Minibinder variants against small ribosomal subunit protein bS6

The target is small ribosomal subunit protein bS6 from Thermoactinomycetaceae.

Target sequence: MSKYEIMFIVRPNVEEEKLTDARNKIQDVINQRGGQITETNDMGRRRFAYVINHDQQKYHEGLYTVYQFETTDASTLTELDRVINIDDRIIRHLTINLDEK

Starting binder sequence: SPKRYVLSRRTYLLVVFDHLAPPKDSDSPDARELNELFAKGIESGDHEAYARNLSDEEAERYAAAAIAILKRNGVDTSELVVRQ

Predicted structure:
Amino acid sequence: MSKYEIMFIVRPNVEEEKLTDARNKIQDVINQRGGQITETNDMGRRRFAYVINHDQQKYHEGLYTVYQFETTDASTLTELDRVINIDDRIIRHLTINLDEK
Amino acid sequence: SPKRYVLSRRTYLLVVFDHLAPPKDSDSPDARELNELFAKGIESGDHEAYARNLSDEEAERYAAAAIAILKRNGVDTSELVVRQ
């Protein structure tokens, strides 16, 4: 069982239902591969010091979410990247293996 | 009571990198460390990959420098706690 941390940032102008849907999609990827989310952090809306460009749009702020999770199935990381990269609501993400360098 | 978010060193650095311009007009060791991080992140073209690939020693060093500089500059990041 390896421990991971994922941070992802959602566009600031999404409806609450769409934000919840994006979060649920990420949780579903983890849960469907036998993983378990161990901490959830809704870090709220945060303003960037500089502009993030995503899909030819400029963002000055975003909605931050961080999960810690555990899994034995490394395909979880590949599927998280795939799901996030095709989701136009998510403008940035980072996944860290807490047990490896 | 305010919420506290416990973040890995690498996630902390990416969050800080998003919110702060590199320190300027300071010649302190901490300012030099952060300027190195920002320069390498910019050179990489991919801040997420750069943060992910830091060694544990680098992540610890840069996180300590960031905390010191934010504190010195009076930036309130008390809600962000680096995971030990």

Every structure and effect described here is computed by a prediction model, not measured.

The first variant changes binder His19 to Leu, and the predicted call is much stronger binding. In the binder's first helix, histidine lies against target Arg46 and Tyr64 and hydrogen bonds to Tyr64 and the Arg47 backbone. Leucine gives up those bonds but keeps the packing and adds target Phe48, which suggests a good nonpolar fit beside the aromatic rings. Leu19 is carried forward.

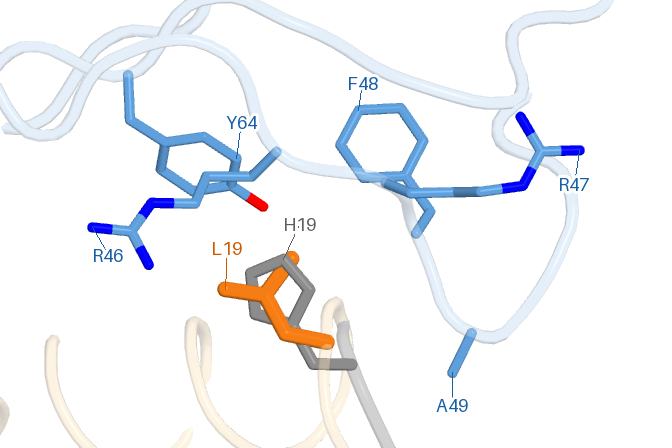
His19 to Leu, with the old side chain in gray, the new in orange, and target Arg46, Arg47, Phe48, Ala49 and Tyr64 in blue. The close-ups each come from a single predicted structure, whose polar contacts are dashed; some don't hold up in repeat predictions, and the text doesn't count them.

Changing binder Glu79 to Asp should make binding about the same. Either acid forms a salt bridge from this loop to target Arg46, so the shorter reach appears sufficient. Glu79 stays.

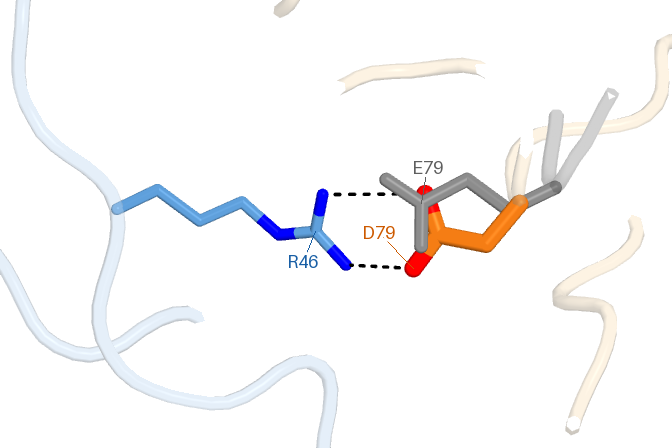
Glu79 to Asp, with target Arg46.

According to the prediction, Leu19 to Lys makes the binder far worse at holding the target. Packing against target Arg46, Phe48 and Tyr64 gives way to a positive charge near Arg46, and neighboring binder Asp18 loses hydrogen bonds to target Ala49 and Tyr64. Repulsion probably unsettles this end of the helix. Leu19 stays.

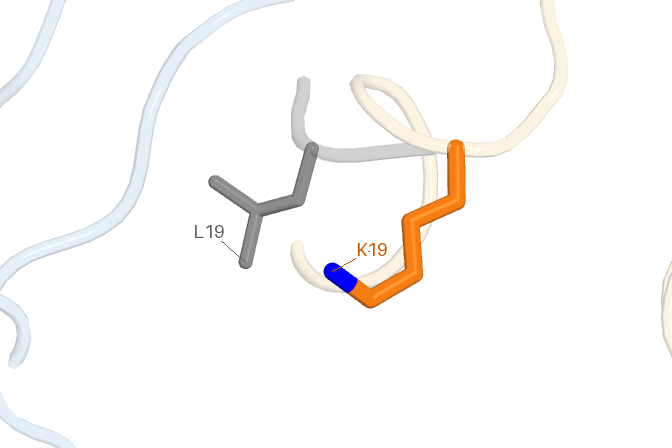
Leu19 to Lys, with the old binder laid onto the new pose.

For binder Leu14 to Tyr with Arg83 to Ala, the predicted call is much weaker binding. Tyrosine keeps leucine's contacts from the first helix to target Met7, Arg92 and Leu94 and adds a hydrogen bond to Arg92. Alanine, in a loop, loses arginine's salt bridge to target Glu39 and its contact with Leu98. Either the bulkier ring or the lost arginine could be responsible, and neither mutation is kept.

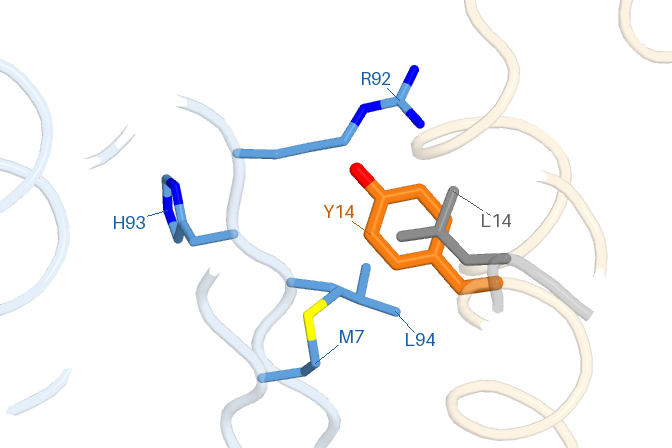
Leu14 to Tyr, with target Met7, Arg92, His93 and Leu94.

Adding Tyr5 to Gln, Thr11 to Leu and Asp56 to Trp to the binder should make binding much weaker. Beforehand, Tyr5 in the first strand lies along target Asn41, Asp42 and Met43, Thr11 hydrogen bonds to target Glu5, and Asp56 rests against target Lys101. Leucine cannot make threonine's side-chain bond, but the variant has no reliable placement on the target, so the cause is unresolved. All three are dropped.

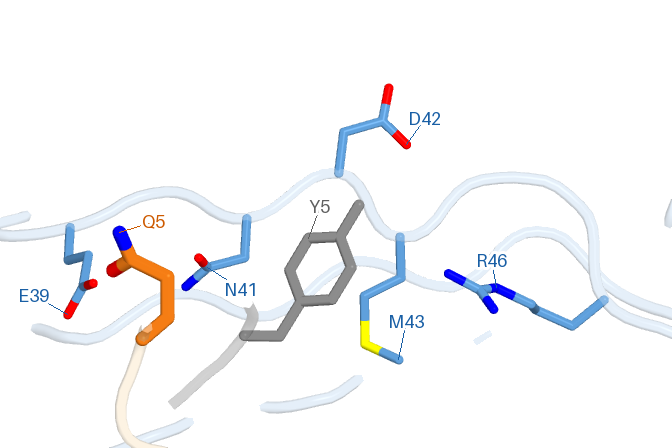
Tyr5 to Gln, laid onto the earlier pose, with target Asn41, Asp42 and Met43.

According to the prediction, Leu19 to Ile with His47 to Met makes the binder better at holding the target. Isoleucine only grazes the patch that leucine packs against. In the third helix, methionine trades histidine's contact with target Tyr50 and hydrogen bond to Arg92 for a light touch on Arg92. Binder Leu7 and Val15 gain contacts with target Met43 and Tyr64 respectively, but contacts at the mutated sites do not explain the gain. Both mutations are carried forward.

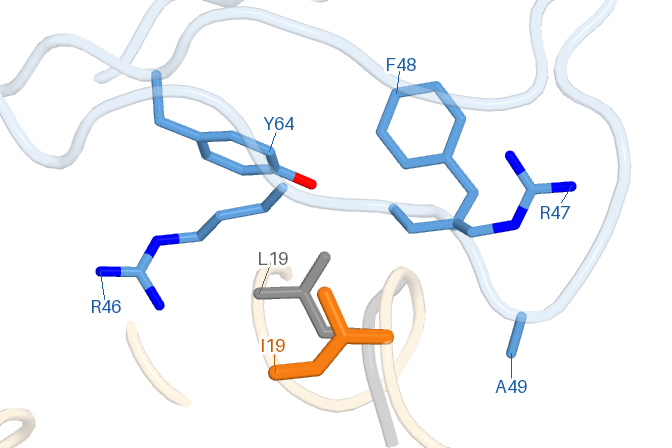
Leu19 to Ile, with target Arg46, Phe48 and Tyr64.

For binder Ser8 to Ala, the predicted call is a large drop in binding. This loop serine hydrogen bonds to target Glu5 through both backbone and side chain, whereas alanine only brushes Glu5 and Leu98. Nearby binder Tyr5 and Leu7 also lose some packing, so the hydroxyl probably anchors the whole segment. Ser8 stays.

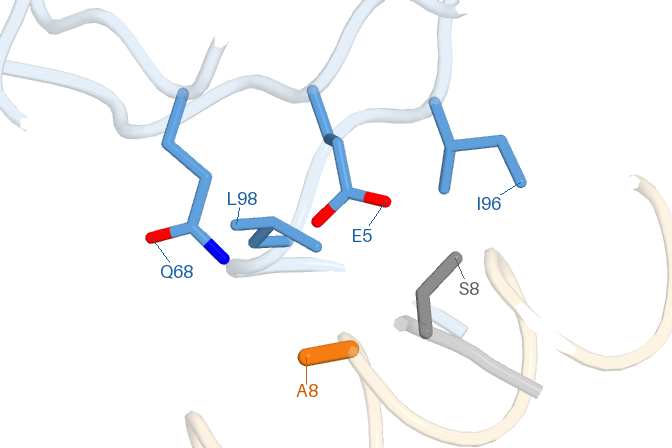
Ser8 to Ala, with target Glu5 and Leu98.

Changing binder Leu14 to Asn, Phe17 to Ile and Asp18 to Tyr should weaken binding greatly. In the best design so far, Leu14 covers target Met7 and Leu94, and Phe17 lightly touches target Tyr50. Asp18 pairs with target Arg92 and hydrogen bonds to Tyr50 and Tyr64. Losing nonpolar cover and an acid together is plausibly costly, though the new complex is too uncertain to read. None is kept.

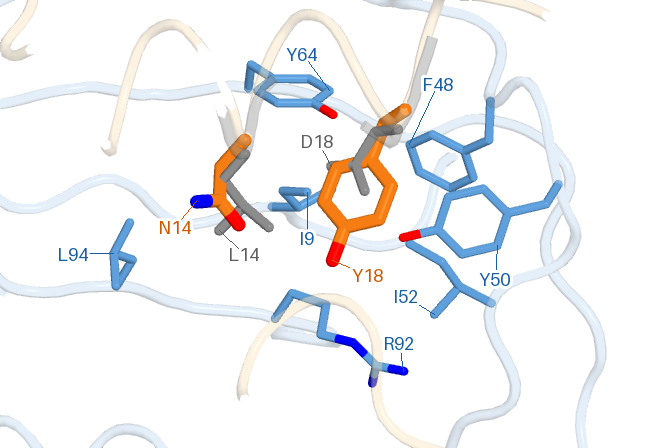
Asp18 to Tyr and Leu14 to Asn, with target Tyr50, Tyr64, Arg92 and Leu94.

According to the prediction, Ile19 to Gln with Asp56 to Asn loosens the binder's hold. Glutamine settles against target Arg46, which isoleucine only grazes, and Asn56 in the fourth helix retains the contact with target Lys101. Binder Thr11 and Asp18 lose packing on target Glu5 and Tyr64 respectively, which may account for the decline. Both mutations are dropped.

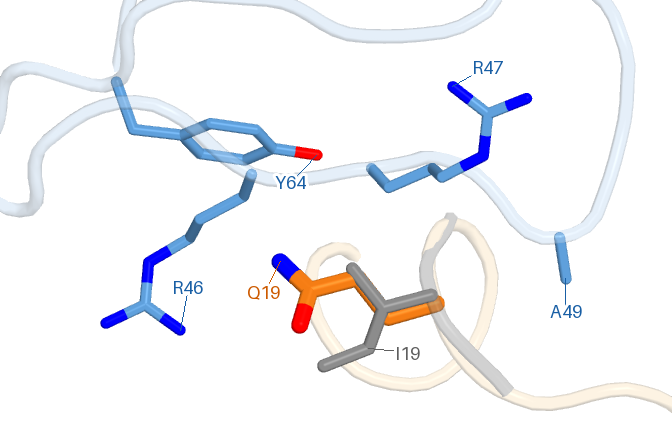
Ile19 to Gln, with target Arg46 and Tyr64.

For binder Ser8 to Val with Phe17 to Arg, the predicted call is much weaker binding. Valine lacks the hydroxyl that bonds to target Glu5, and arginine could bring a like charge near target Arg92. With no dependable pose, both explanations remain inferences. Neither mutation is kept.

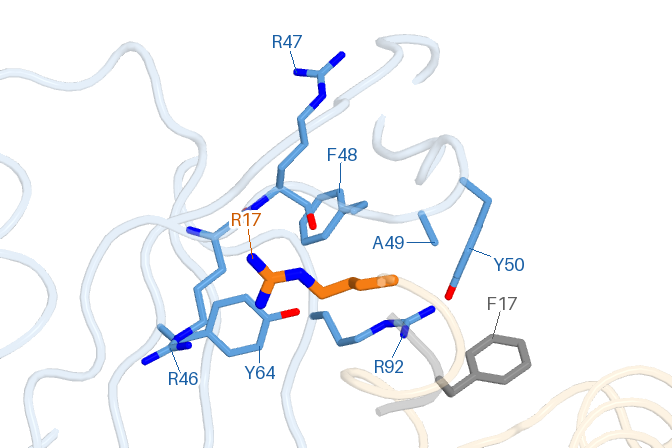
Phe17 to Arg, laid onto the earlier pose, with target Tyr50 and Arg92.

Changing binder Val15 to Leu should leave binding essentially unchanged. From the first helix, valine contacts target Met43 and Tyr64, while leucine keeps only Tyr64. Packing gained elsewhere, including binder Asp18 against target Arg92, may compensate. Val15 stays.

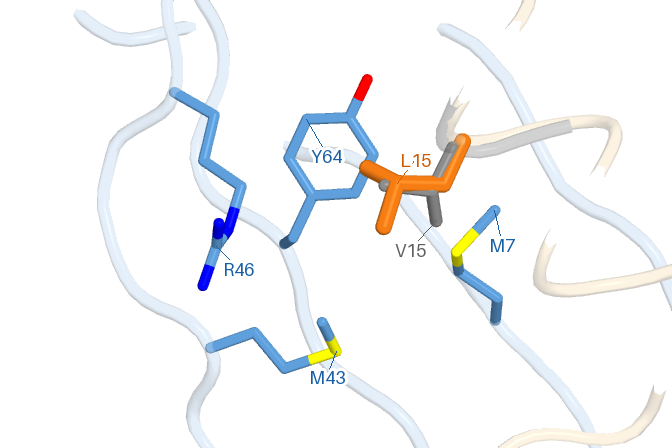
Val15 to Leu, with target Met7, Met43 and Tyr64.

According to the prediction, Arg10 to Tyr, Asp18 to Met and Glu79 to Asp leave the binder far worse at holding the target. No trustworthy pose emerges. Asp79 is tolerated alone in an earlier variant, so suspicion falls on replacing Arg10, which lies against target Ile96, or Asp18, whose salt bridge to target Arg92 methionine cannot reproduce. All three are dropped.

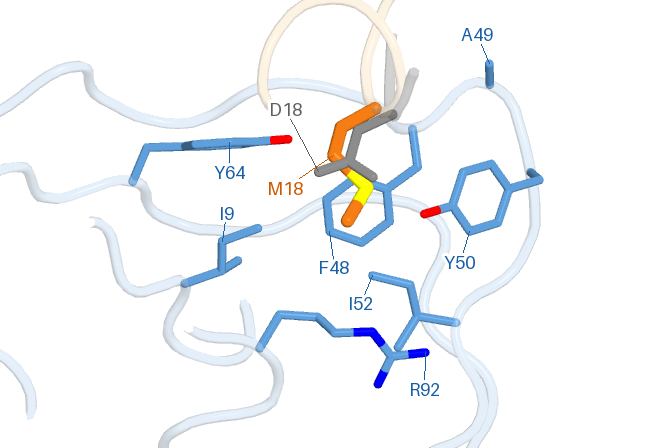
Asp18 to Met, with target Tyr50, Tyr64 and Arg92.

For binder Ile19 to Leu, Leu20 to Tyr and Ala51 to Leu, the predicted call is stronger binding. Leu19 restores close packing with target Arg46, Phe48 and Tyr64. Loop residue 20 only skims target Ala49 before and after, and residue 51 in the third helix has no lasting target contact in either form. The restored packing may help, but its share cannot be separated from indirect effects of the other two. All three are carried forward.

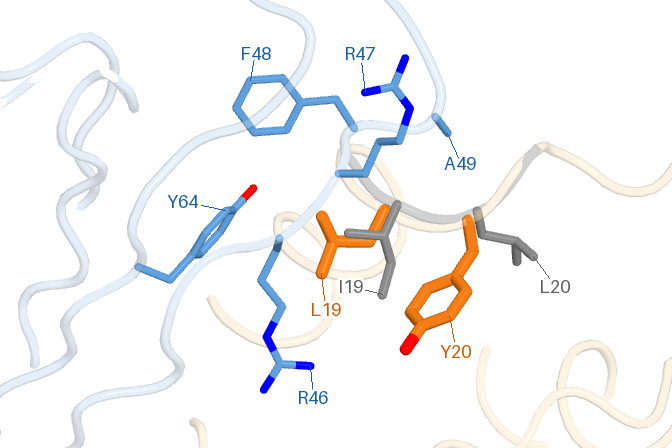
Ile19 to Leu and Leu20 to Tyr, with target Arg46, Phe48, Ala49 and Tyr64.

Changing binder Leu7 to Asn and Phe17 to Leu should make binding much weaker. Residue 7, in the first strand, leaves target Val66 for Gln68, Leu98 and a backbone hydrogen bond to Glu5, while binder Tyr5 loses its hold on target Asp42. Leu17 scarcely reaches target Tyr50, against which phenylalanine rests. A shifted strand, reduced ring packing or both could be the cause. Neither mutation is kept.

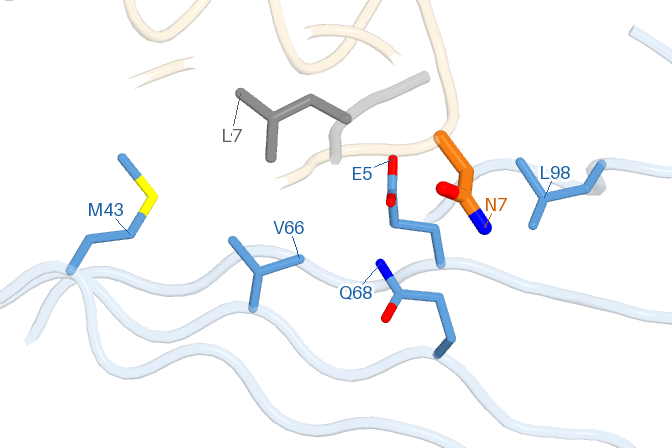
Leu7 to Asn, with target Glu5, Val66, Gln68 and Leu98.

According to the prediction, Leu19 to Asn with Asp56 to Asn makes the binder about as good at holding the target as before. Asn19 replaces leucine's packing with hydrogen bonds to target Arg46, Tyr64 and the Arg47 backbone. Asn56 bonds to the backbone of target Glu100 and Lys101, where aspartate only brushes Lys101. These polar contacts may offset the lost packing. The best design so far is unchanged.

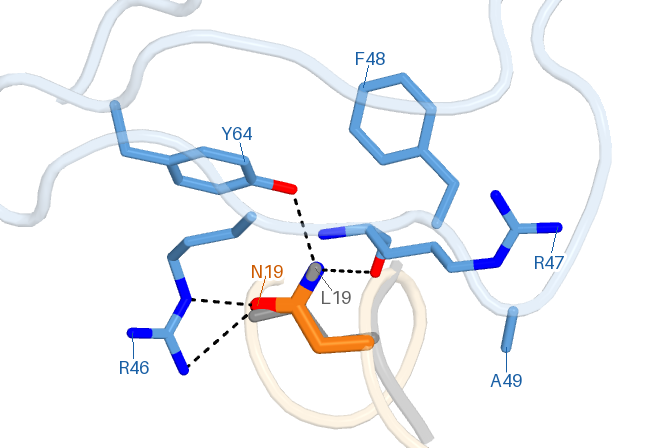
Leu19 to Asn, with target Arg46, Arg47 and Tyr64.

For binder Phe17 to Ile, the predicted call is little or no change in binding. Both side chains rest against target Tyr50, suggesting that this contact does not require an aromatic ring. Phe17 stays.

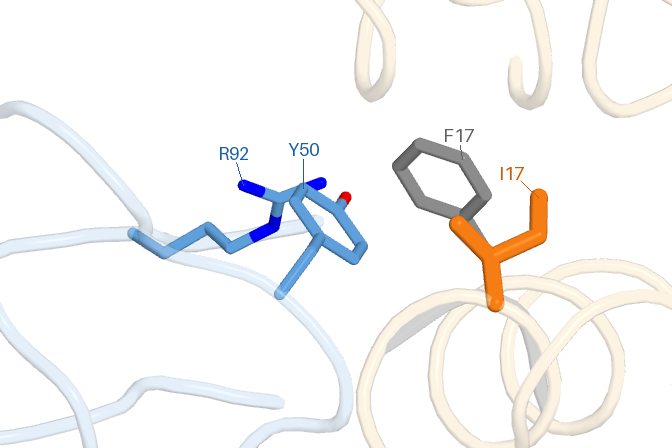
Phe17 to Ile, with target Tyr50 and Arg92.

The best design overall carries His19 to Leu, Leu20 to Tyr, His47 to Met and Ala51 to Leu, and is predicted to bind far better than the start.

Final binder sequence: SPKRYVLSRRTYLLVVFDLYAPPKDSDSPDARELNELFAKGIESGDMEAYLRNLSDEEAERYAAAAIAILKRNGVDTSELVVRQ

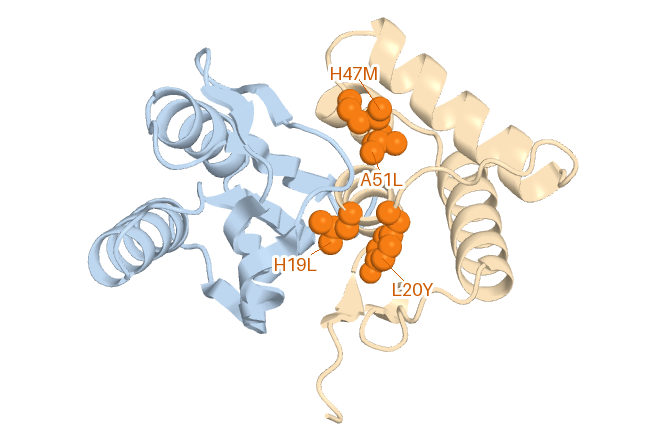
The final complex, with the target in pale blue, the binder in pale orange and side chains that differ from the start as orange spheres.

The predictions favor a binder that combines nonpolar cover of the target's strands with a few polar anchors. Binder Ser8 and Thr11 offer hydroxyls to target Glu5, with Ser8 supported by a single mutation. Acids at binder positions 18 and 48 pair with target Arg92, and either Glu or Asp at 79 meets target Arg46. Binder Tyr5, Leu7 and Leu14 cover target Met43, Val66, and Met7 with Leu94, respectively, though their importance, like that of Asp18, is inferred from combined mutations.

At binder position 19, the predictions favor leucine against target Arg46, Phe48 and Tyr64, while isoleucine and asparagine are workable alongside other mutations. Position 15 accepts Val or Leu, and position 17 Phe or Ile. They disfavor a positive charge at 19, loss of the Ser8 hydroxyl and, less certainly, replacing Asp18 or putting polar amides at positions 5, 7 and 14.